Recognition of the protein YjdM by a nanobody loop

The site considered here on the protein YjdM mixes hydrophobic side chains with lysines, along a stretch of strand and its neighbouring loops. A binder must cover the nonpolar surface while accommodating flexible, charged groups and polar backbone, all of which are otherwise content in water. Every complex described below is a computer model, and every binding outcome is a prediction drawn from it rather than a measurement.

Target sequence: MSLPNCPKCQSEYVYEDGILLVCPECAYEWNPAEVEKEEGLVVIDANGKQLADGDTVTLIKDLKVKGAPKDLKQGTRVKNIRLVEGDHNIDCKIDGFGAMKLKSEFVKKL

Starting nanobody sequence: DVQLVESGGGLVQAGGSLGLSCAASGTLYSDNIMGWYRQAPGKQREMVATSTSGGITTYADSAKGRFTISRDNAKNTVYLQMNSLKPEDTAVYYCNYNGYPNPDIIMVYWGQGTQVTVSS

Structure prediction before any mutation:
């Protein structure tokens, strides 16, 4: 079984240290048994960067919001995202629009 | 903007039944999914049942055969009939509204929740 990439920096050089996995590039350590359920959820932004809960992203294109007074514009910052399963894999809250789900293919990590 | 008002929670003995309702108002979307989620103390929020505006329903395994979701599109109201209740069903039950202004965006709304307590 191959080891997962580092959830912080996506390093491929993660190694085992007892029950922990350790990233030699950013020194992040975690217990895969405690995060195994969440570790099955890998979310990649439009540029191929892995996203994590709490990240800030920006929209890479305008998105039309039917019933709203204005569209979401390219470059809009979206703070403190949450990753979820499904086609719309980013839970977020955007000022002026409220809570929504977006597709990670339409955002880039800031 | 969408507002959700839940009702129907309360205390019931194990083996009993309880019906929940949730009325949506405000700027509603013709394409939407309404549903019920629940969260017990110390646990993550989990899906119980959902119903699309087109009438397609989905149930969590823990709800199949005991719970029935239904909706009245004219009243923008979703219902959850809960039968054969168990103490494990004790939780705050949240109404959820997912509106689709287009295929790329889901607008997400939650009610404030209604407590369901099932005594043994």
């Amino acid at each position: 079984m191959s080891l997962p990439n580092c959830p912080k920096c996506q390093s491929e050089y993660v190694y085992e240290d007892g029950i922990l996995l350790v990233c030699p590039e950013c020194a992040y350590e975690w217990n895969p048994a405690e995060v195994e359920k969440e570790e099955g959820l890998v979310v990649i932004d439009a540029n191929g960067k892995q996203l994590a809960d709490g990240d800030t992203v920006t929209l890479i294109k305008d998105l039309k919001v039917k019933g709203a007074p204005k569209d979401l514009k390219q470059g809009t910052r979206v703070k403190n995202i949450r990753l979820v399963e499904g086609d719309h894999n980013i839970d977020c809250k955007i000022d002026g629009f409220g809570a929504m789900k977006l597709k990670s293919e339409f955002v880039k990590k800031l | 903007d969408v507002q959700l008002v839940e009702s129907g929670g309360g205390l019931v003995q194990a083996g009993g039944s309880l019906g929940l309702s949730c009325a949506a108002s405000g700027t509603l979307y013709s394409d939407n999914i309404m549903g019920w989620y629940r969260q017990a103390p110390g646990k993550q929020r989990e899906m119980v049942a959902t119903s699309t505006s087109g009438g397609i329903t989905t149930y969590a395994d823990s709800a199949k055969g005991r719970f029935t979701i239904s909706r009245d599109n004219a009243k923008n109201t979703v219902y959850l009939q809960m039968n054969s209740l168990k103490p494990e069903d004790t939780a705050v039950y949240y109404c959820n509204y997912n509106g689709y202004p287009n295929p790329d965006i889901i607008m997400v709304y939650w009610g404030q929740g209604t407590q369901v307590t099932v005594s043994s």

Residues are numbered sequentially along each chain, not by an antibody scheme. All mutations lie in the nanobody's CDR3 loop, and each is made on the template, the best design so far.

1. Asn98Thr alters a residue that only grazes the target's Lys101. The design is predicted to bind more weakly, and no reliable pose emerges. Threonine branches close to the backbone and may present its polar group less well. The starting design remains the template.

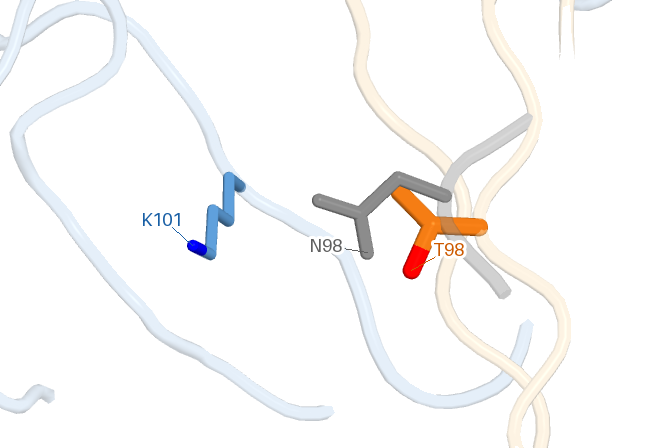
Asn98Thr beside the target's Lys101, with the old side chain in gray, the new one in orange and target residues in blue. Here and below, any dashes link polar atoms that lie close in one sampled model; the text goes by what most predictions agree on, which may be fewer bonds.

2. Pro101Ser replaces a ring that rests against the target's Lys66. The modelled interaction gets stronger. Serine hydrogen-bonds to the backbone of that lysine, and the binder's Ile105 gains contact with the target's Leu102. The new bond, perhaps helped by a less constrained loop, is a plausible cause. This design becomes the template.

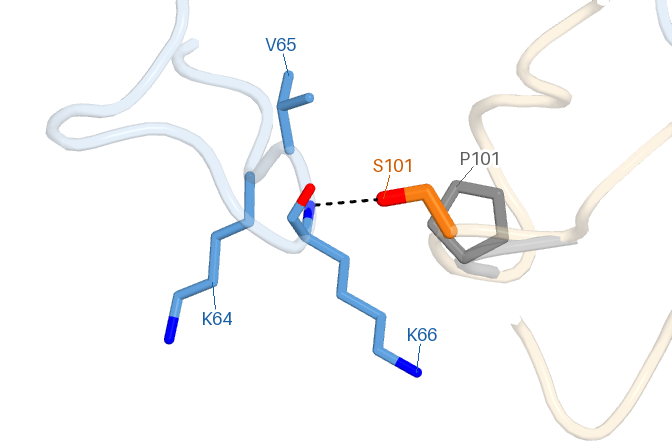
Pro101Ser near the target's Lys64, Val65 and Lys66, with the old binder laid onto the new pose.

3. Asn98Asp puts a negative charge where the amide lightly brushes the target's Lys101. The mutation is predicted to be neutral. Aspartate does form a salt bridge with the lysine, but the attraction may only repay the cost of taking water from both charges. The template keeps Asn98.

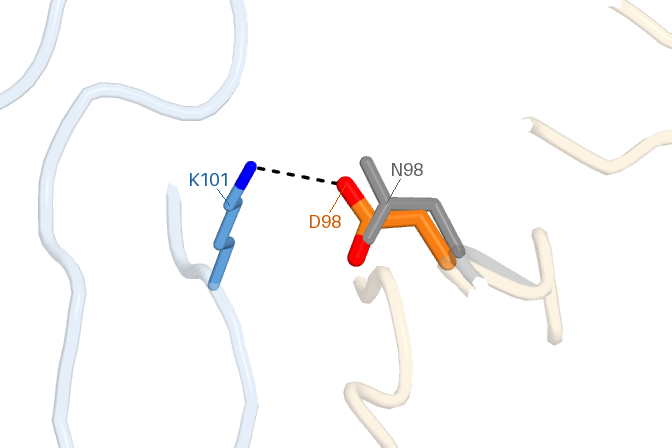
Asn98Asp with the target's Lys101.

4. Ile105Lys changes a side chain nestled among the target's Leu63, Met100 and Leu102. The design is predicted to bind far more weakly and has no dependable pose. The likely reason is that an ammonium group finds no partner in this hydrophobic cluster, so Ile105 stays.

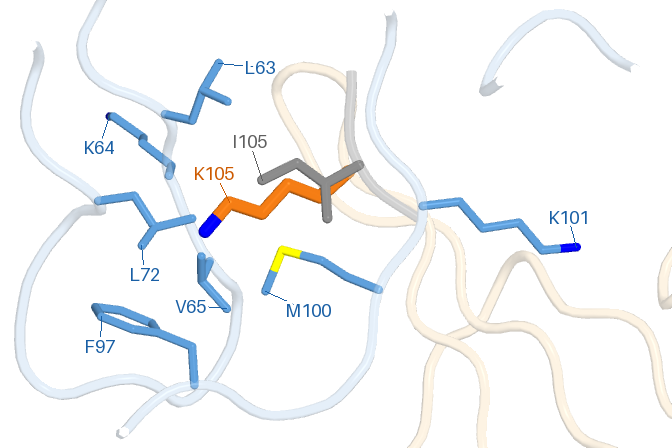
Ile105Lys laid onto the earlier pose, near the target's Leu63, Val65, Leu72, Phe97 and Met100.

5. Val108Ser concerns a residue that makes a main-chain hydrogen bond with the target's Ala99 and leans on its Met100 and Lys101. It comes out behind in the prediction, with its placement uncertain. Serine could still offer the same backbone bond, which suggests that valine's nonpolar surface or its preference for extended strands matters too. Valine is retained.

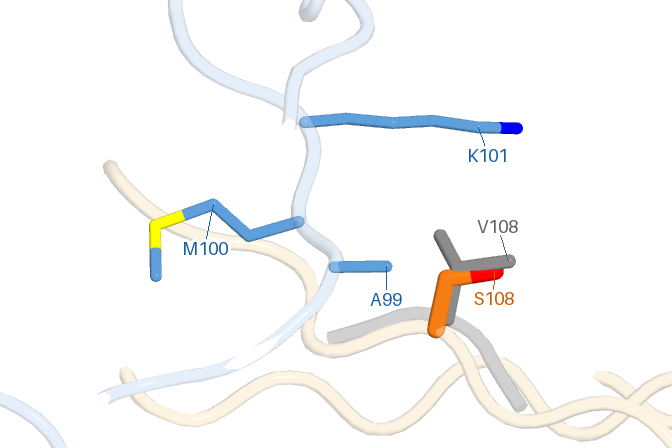
Val108Ser opposite the target's Ala99, Met100 and Lys101.

6. Ile106His exchanges a residue that touches the target's His88 and pairs, backbone to backbone, with its Lys101. The mutation is predicted to diminish binding, and the model settles on no trustworthy arrangement. A flat, polar imidazole may fit here less well than an aliphatic group. The template is unchanged.

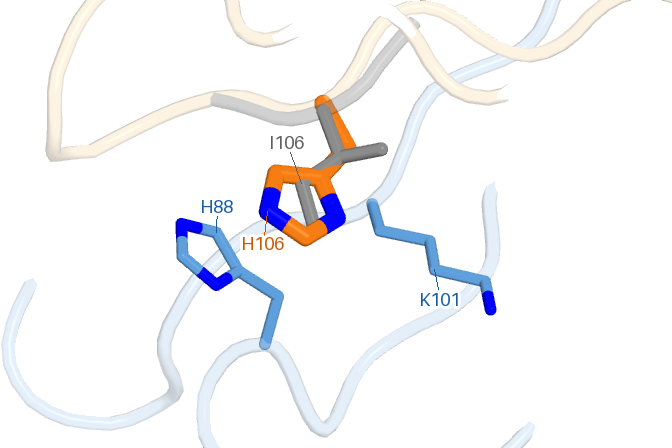
Ile106His beside the target's His88 and Lys101.

7. Asp104Gly removes a side chain that, in the current template, forms a salt bridge with the target's Lys61 and lies against its Phe106. The modelled interaction gets weaker, and the pose becomes uncertain. Glycine gives up both charge and contact surface and probably loosens the loop; these effects cannot be separated here. Asp104 is kept.

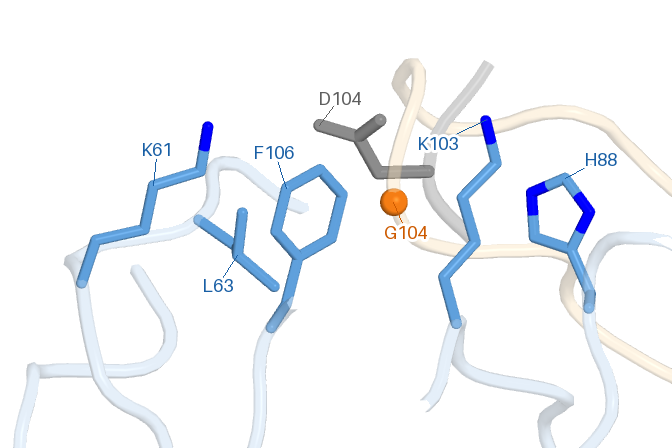
Asp104Gly among the target's Lys61, Leu63, His88, Lys103 and Phe106.

8. Ile105Val trims one carbon from the side chain that meets the target's Leu63, Met100 and Leu102. Predicted binding is essentially unchanged. Valine reaches the same residues, so the cluster appears to care more about hydrophobic character than exact length. With nothing gained, isoleucine remains.

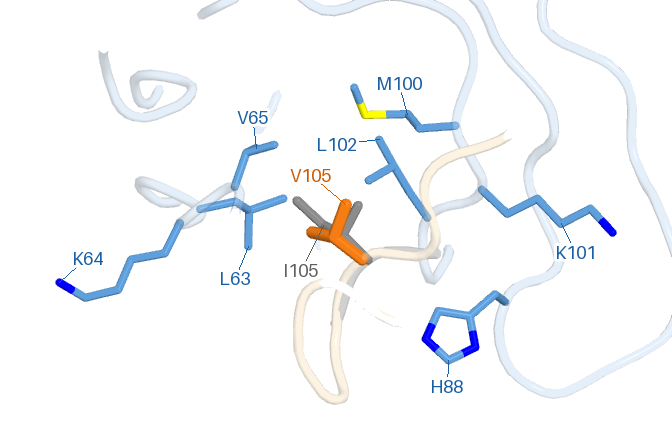
Ile105Val facing the target's Leu63, Met100 and Leu102.

9. Ser101Ile replaces the residue that hydrogen-bonds to the backbone of the target's Lys66. It is predicted to be deleterious, and the complex cannot be placed with confidence. Isoleucine's side chain cannot form such a bond, and its branched bulk may crowd the target's loop. The template retains serine.

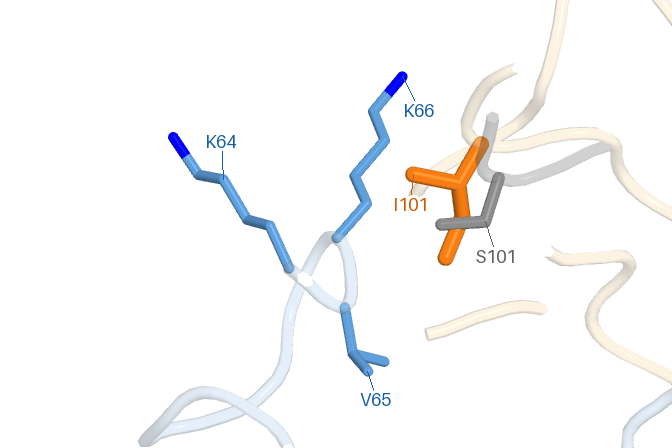
Ser101Ile next to the target's Lys64, Val65 and Lys66.

10. Asn98Trp introduces an indole where asparagine has only marginal contact with the target's Lys101. The design comes out behind in the prediction and yields no convincing pose. Aromatic rings can lie favorably along lysines, but this one may be too large for the space. It is not carried forward.

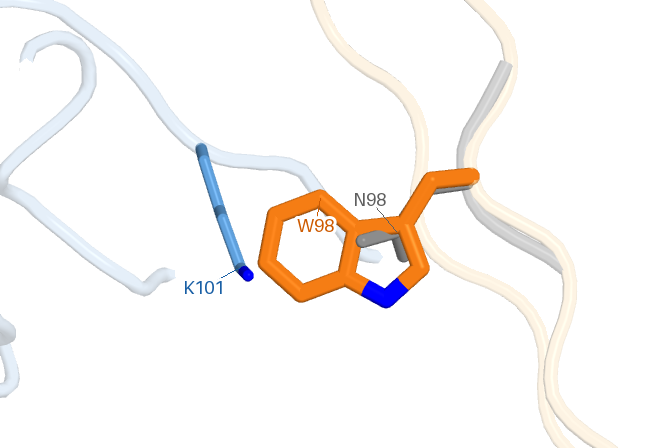
Asn98Trp laid onto the earlier pose, beside the target's Lys101.

11. Asn102Ile changes a residue hydrogen-bonded to the backbone of the target's Lys64. The design is predicted to bind more weakly. Isoleucine scarcely reaches that lysine, and its neighbours rearrange. The binder's Pro103 now meets the target's Leu63 and Lys64, while the backbone bond to the target's His88 passes from Pro103 to the binder's Asp104, which loses contact with the target's Phe106. A larger, wholly nonpolar residue seems to unsettle this part of the loop, and the template stands.

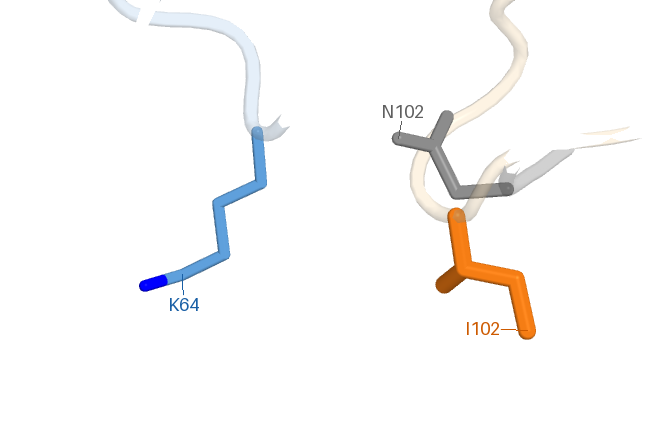
Asn102Ile with the target's Lys64.

12. Asn102Thr replaces the same amide, again the one bonded to the backbone of the target's Lys64. The mutation is predicted to boost binding. Threonine sits against the lysine without that hydrogen bond, and the binder's Tyr100 comes into contact with the target's His88. The bond is thus apparently dispensable, and a compact, partly polar side chain may fit where isoleucine does not. The design, carrying Pro101Ser + Asn102Thr, becomes the template.

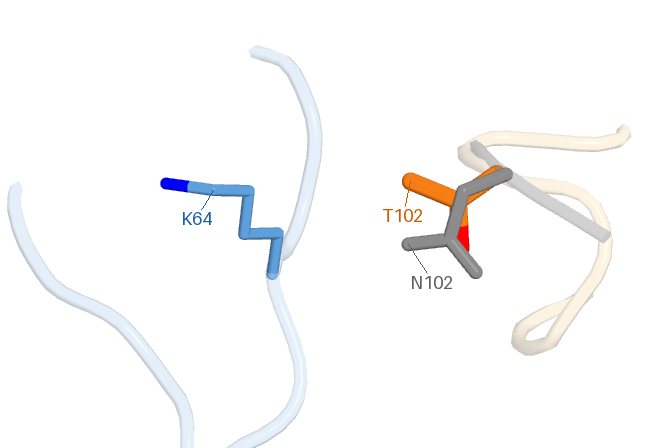
Asn102Thr with the target's Lys64.

13. Val108Trp enlarges a residue that contacts the target's Ala99, Met100 and Lys101 and shares a backbone hydrogen bond with that alanine. The modelled interaction gets much weaker, leaving no credible pose. An indole probably cannot fit where the chains run so close. Taken with the serine result, this points to a need for modest nonpolar bulk, and Val108 stays.

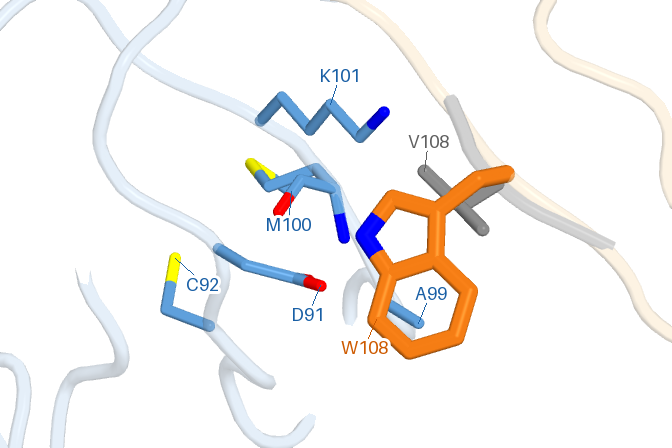
Val108Trp laid onto the earlier pose, near the target's Asp91, Cys92, Ala99, Met100 and Lys101.

14. Ile106Leu moves the branch point of a residue that lies against the target's His88 and is backbone-bonded to its Lys101. The two designs come out level in the prediction. Leucine preserves both interactions and also touches the lysine, suggesting that either aliphatic shape serves. The template keeps isoleucine.

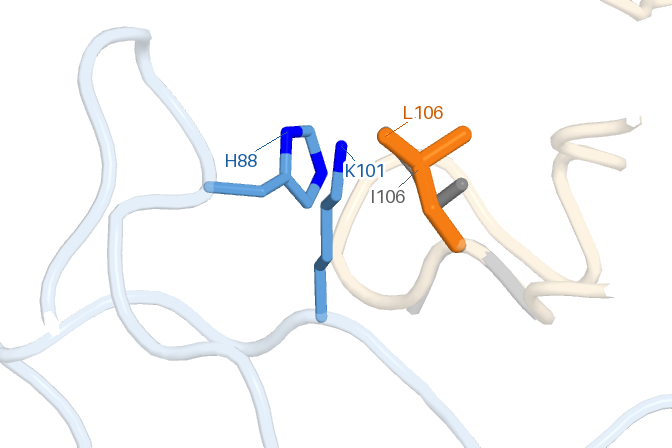
Ile106Leu by the target's His88 and Lys101, with the old binder laid onto the new pose.

15. Ser101Asn substitutes an amide for the hydroxyl at the position bonded to the backbone of the target's Lys66. The design is predicted to bind much more tightly. Asparagine keeps a hydrogen bond to that backbone while fitting against the target's Val65 and Lys66. The binder's Thr102 also reaches that lysine, although its Tyr100 leaves the target's His88. The gain plausibly comes from combining a polar anchor with closer packing. This design is the new template.

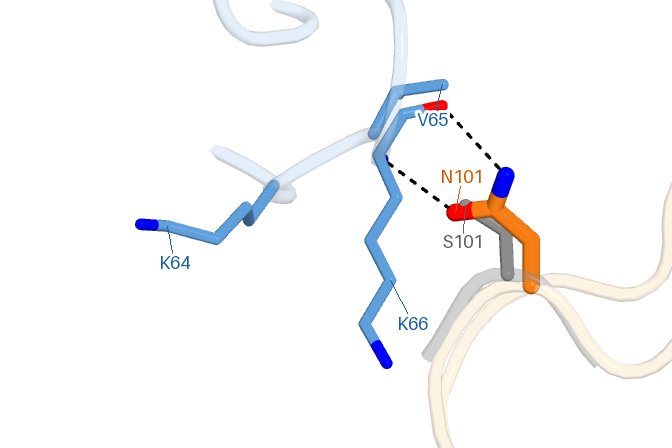
Ser101Asn alongside the target's Lys64, Val65 and Lys66.

16. Asn101Asp converts to a carboxylate the amide that contacts the target's Val65 and Lys66 and bonds to the latter's backbone. The mutation is predicted to be strongly deleterious. Aspartate nevertheless shows the same local contacts. Elsewhere, the binder's Leu28 and Tyr29 engage the target's Lys66, and its Met107 meets the target's Val65. The binder's Thr102 lets go of that lysine, and its Asn98 loses a hydrogen bond that the template makes to the target's Lys101. These exchanges do not readily explain so large a drop; partly burying a charge may be the hidden cost. Asn101 is retained.

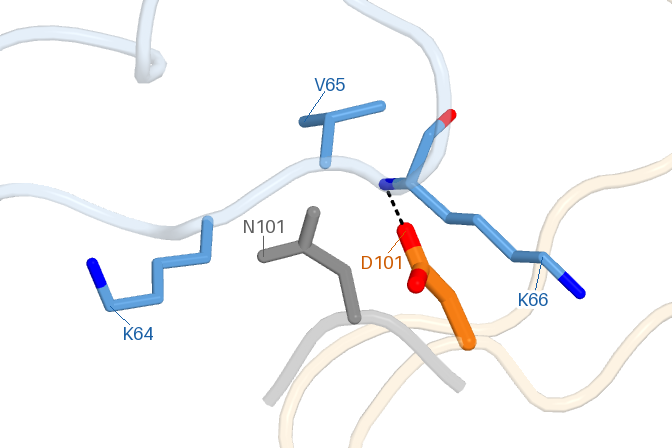
Asn101Asp alongside the target's Lys64, Val65 and Lys66.

17. Asn98Phe replaces the amide that now hydrogen-bonds to the target's Lys101. It is predicted to diminish binding. The ring and the binder's Ile106 both lie against the lysine, but the hydrogen bond is gone and the binder's Ile105 loses the target's Leu63. Nonpolar contact seems a poor substitute for a small polar group here, and the template is unaltered.

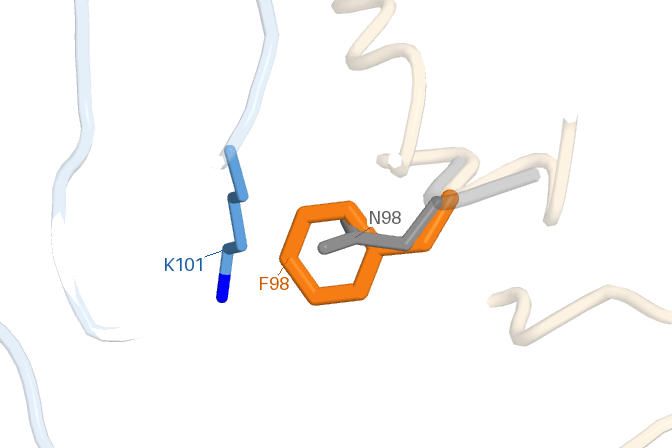
Asn98Phe with the target's Lys101.

18. Asn101Phe puts an aromatic ring in place of the amide that touches the target's Val65 and bonds to the backbone of its Lys66. The design comes out far behind in the prediction. The pose shifts, and phenylalanine retains only a nonbonded contact with the lysine. As with aspartate, the binder's Leu28 and Tyr29 move onto the target's Lys66, while its Thr102 loses that contact and its Asn98 no longer bonds to the target's Lys101. The ring probably displaces the loop without replacing its polar anchor, so the template keeps Asn101.

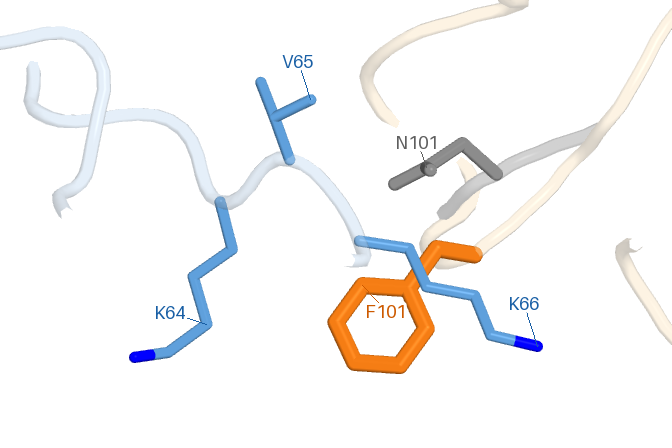
Asn101Phe near the target's Lys64, Val65 and Lys66.

The best design overall is design 15, which differs from the start by Pro101Asn + Asn102Thr. It is predicted to bind much more tightly than the starting nanobody, and its interface is modelled with confidence.

Final nanobody sequence: DVQLVESGGGLVQAGGSLGLSCAASGTLYSDNIMGWYRQAPGKQREMVATSTSGGITTYADSAKGRFTISRDNAKNTVYLQMNSLKPEDTAVYYCNYNGYNTPDIIMVYWGQGTQVTVSS

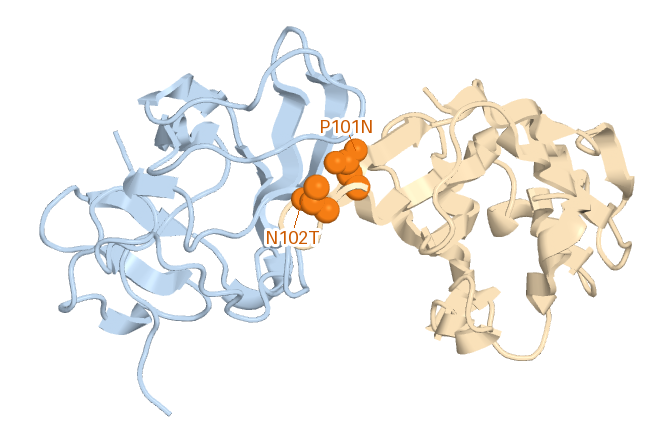
The whole final complex, with the target in pale blue, the binder in pale orange and the side chains of Pro101Asn + Asn102Thr as orange spheres.

The predictions favor an aliphatic core held along the target's strand. Binder positions 106 and 108 form backbone bonds with the target's Lys101 and Ala99, while the binder's Met107 covers the target's Met100. Position 105 suits isoleucine or valine against the target's Leu63, Met100 and Leu102, position 106 suits isoleucine or leucine, and position 108 does best with valine. Lysine at 105, histidine at 106, and serine or tryptophan at 108 are disfavored.

Around that core, the models prefer small polar residues. Binder position 101 does best with neutral asparagine against the target's Val65 and Lys66, and poorly with aspartate, isoleucine or phenylalanine. Position 102 favors threonine but not isoleucine. The binder's Pro103 supplies a backbone bond to the target's His88, and its Asp104 is preferred to glycine, although in the final model it contacts the target's Leu63 and Phe106 without a salt bridge. Position 98 accepts asparagine or aspartate, with threonine and aromatic rings best avoided. Despite the site's many lysines, neither added negative charge improves predicted binding.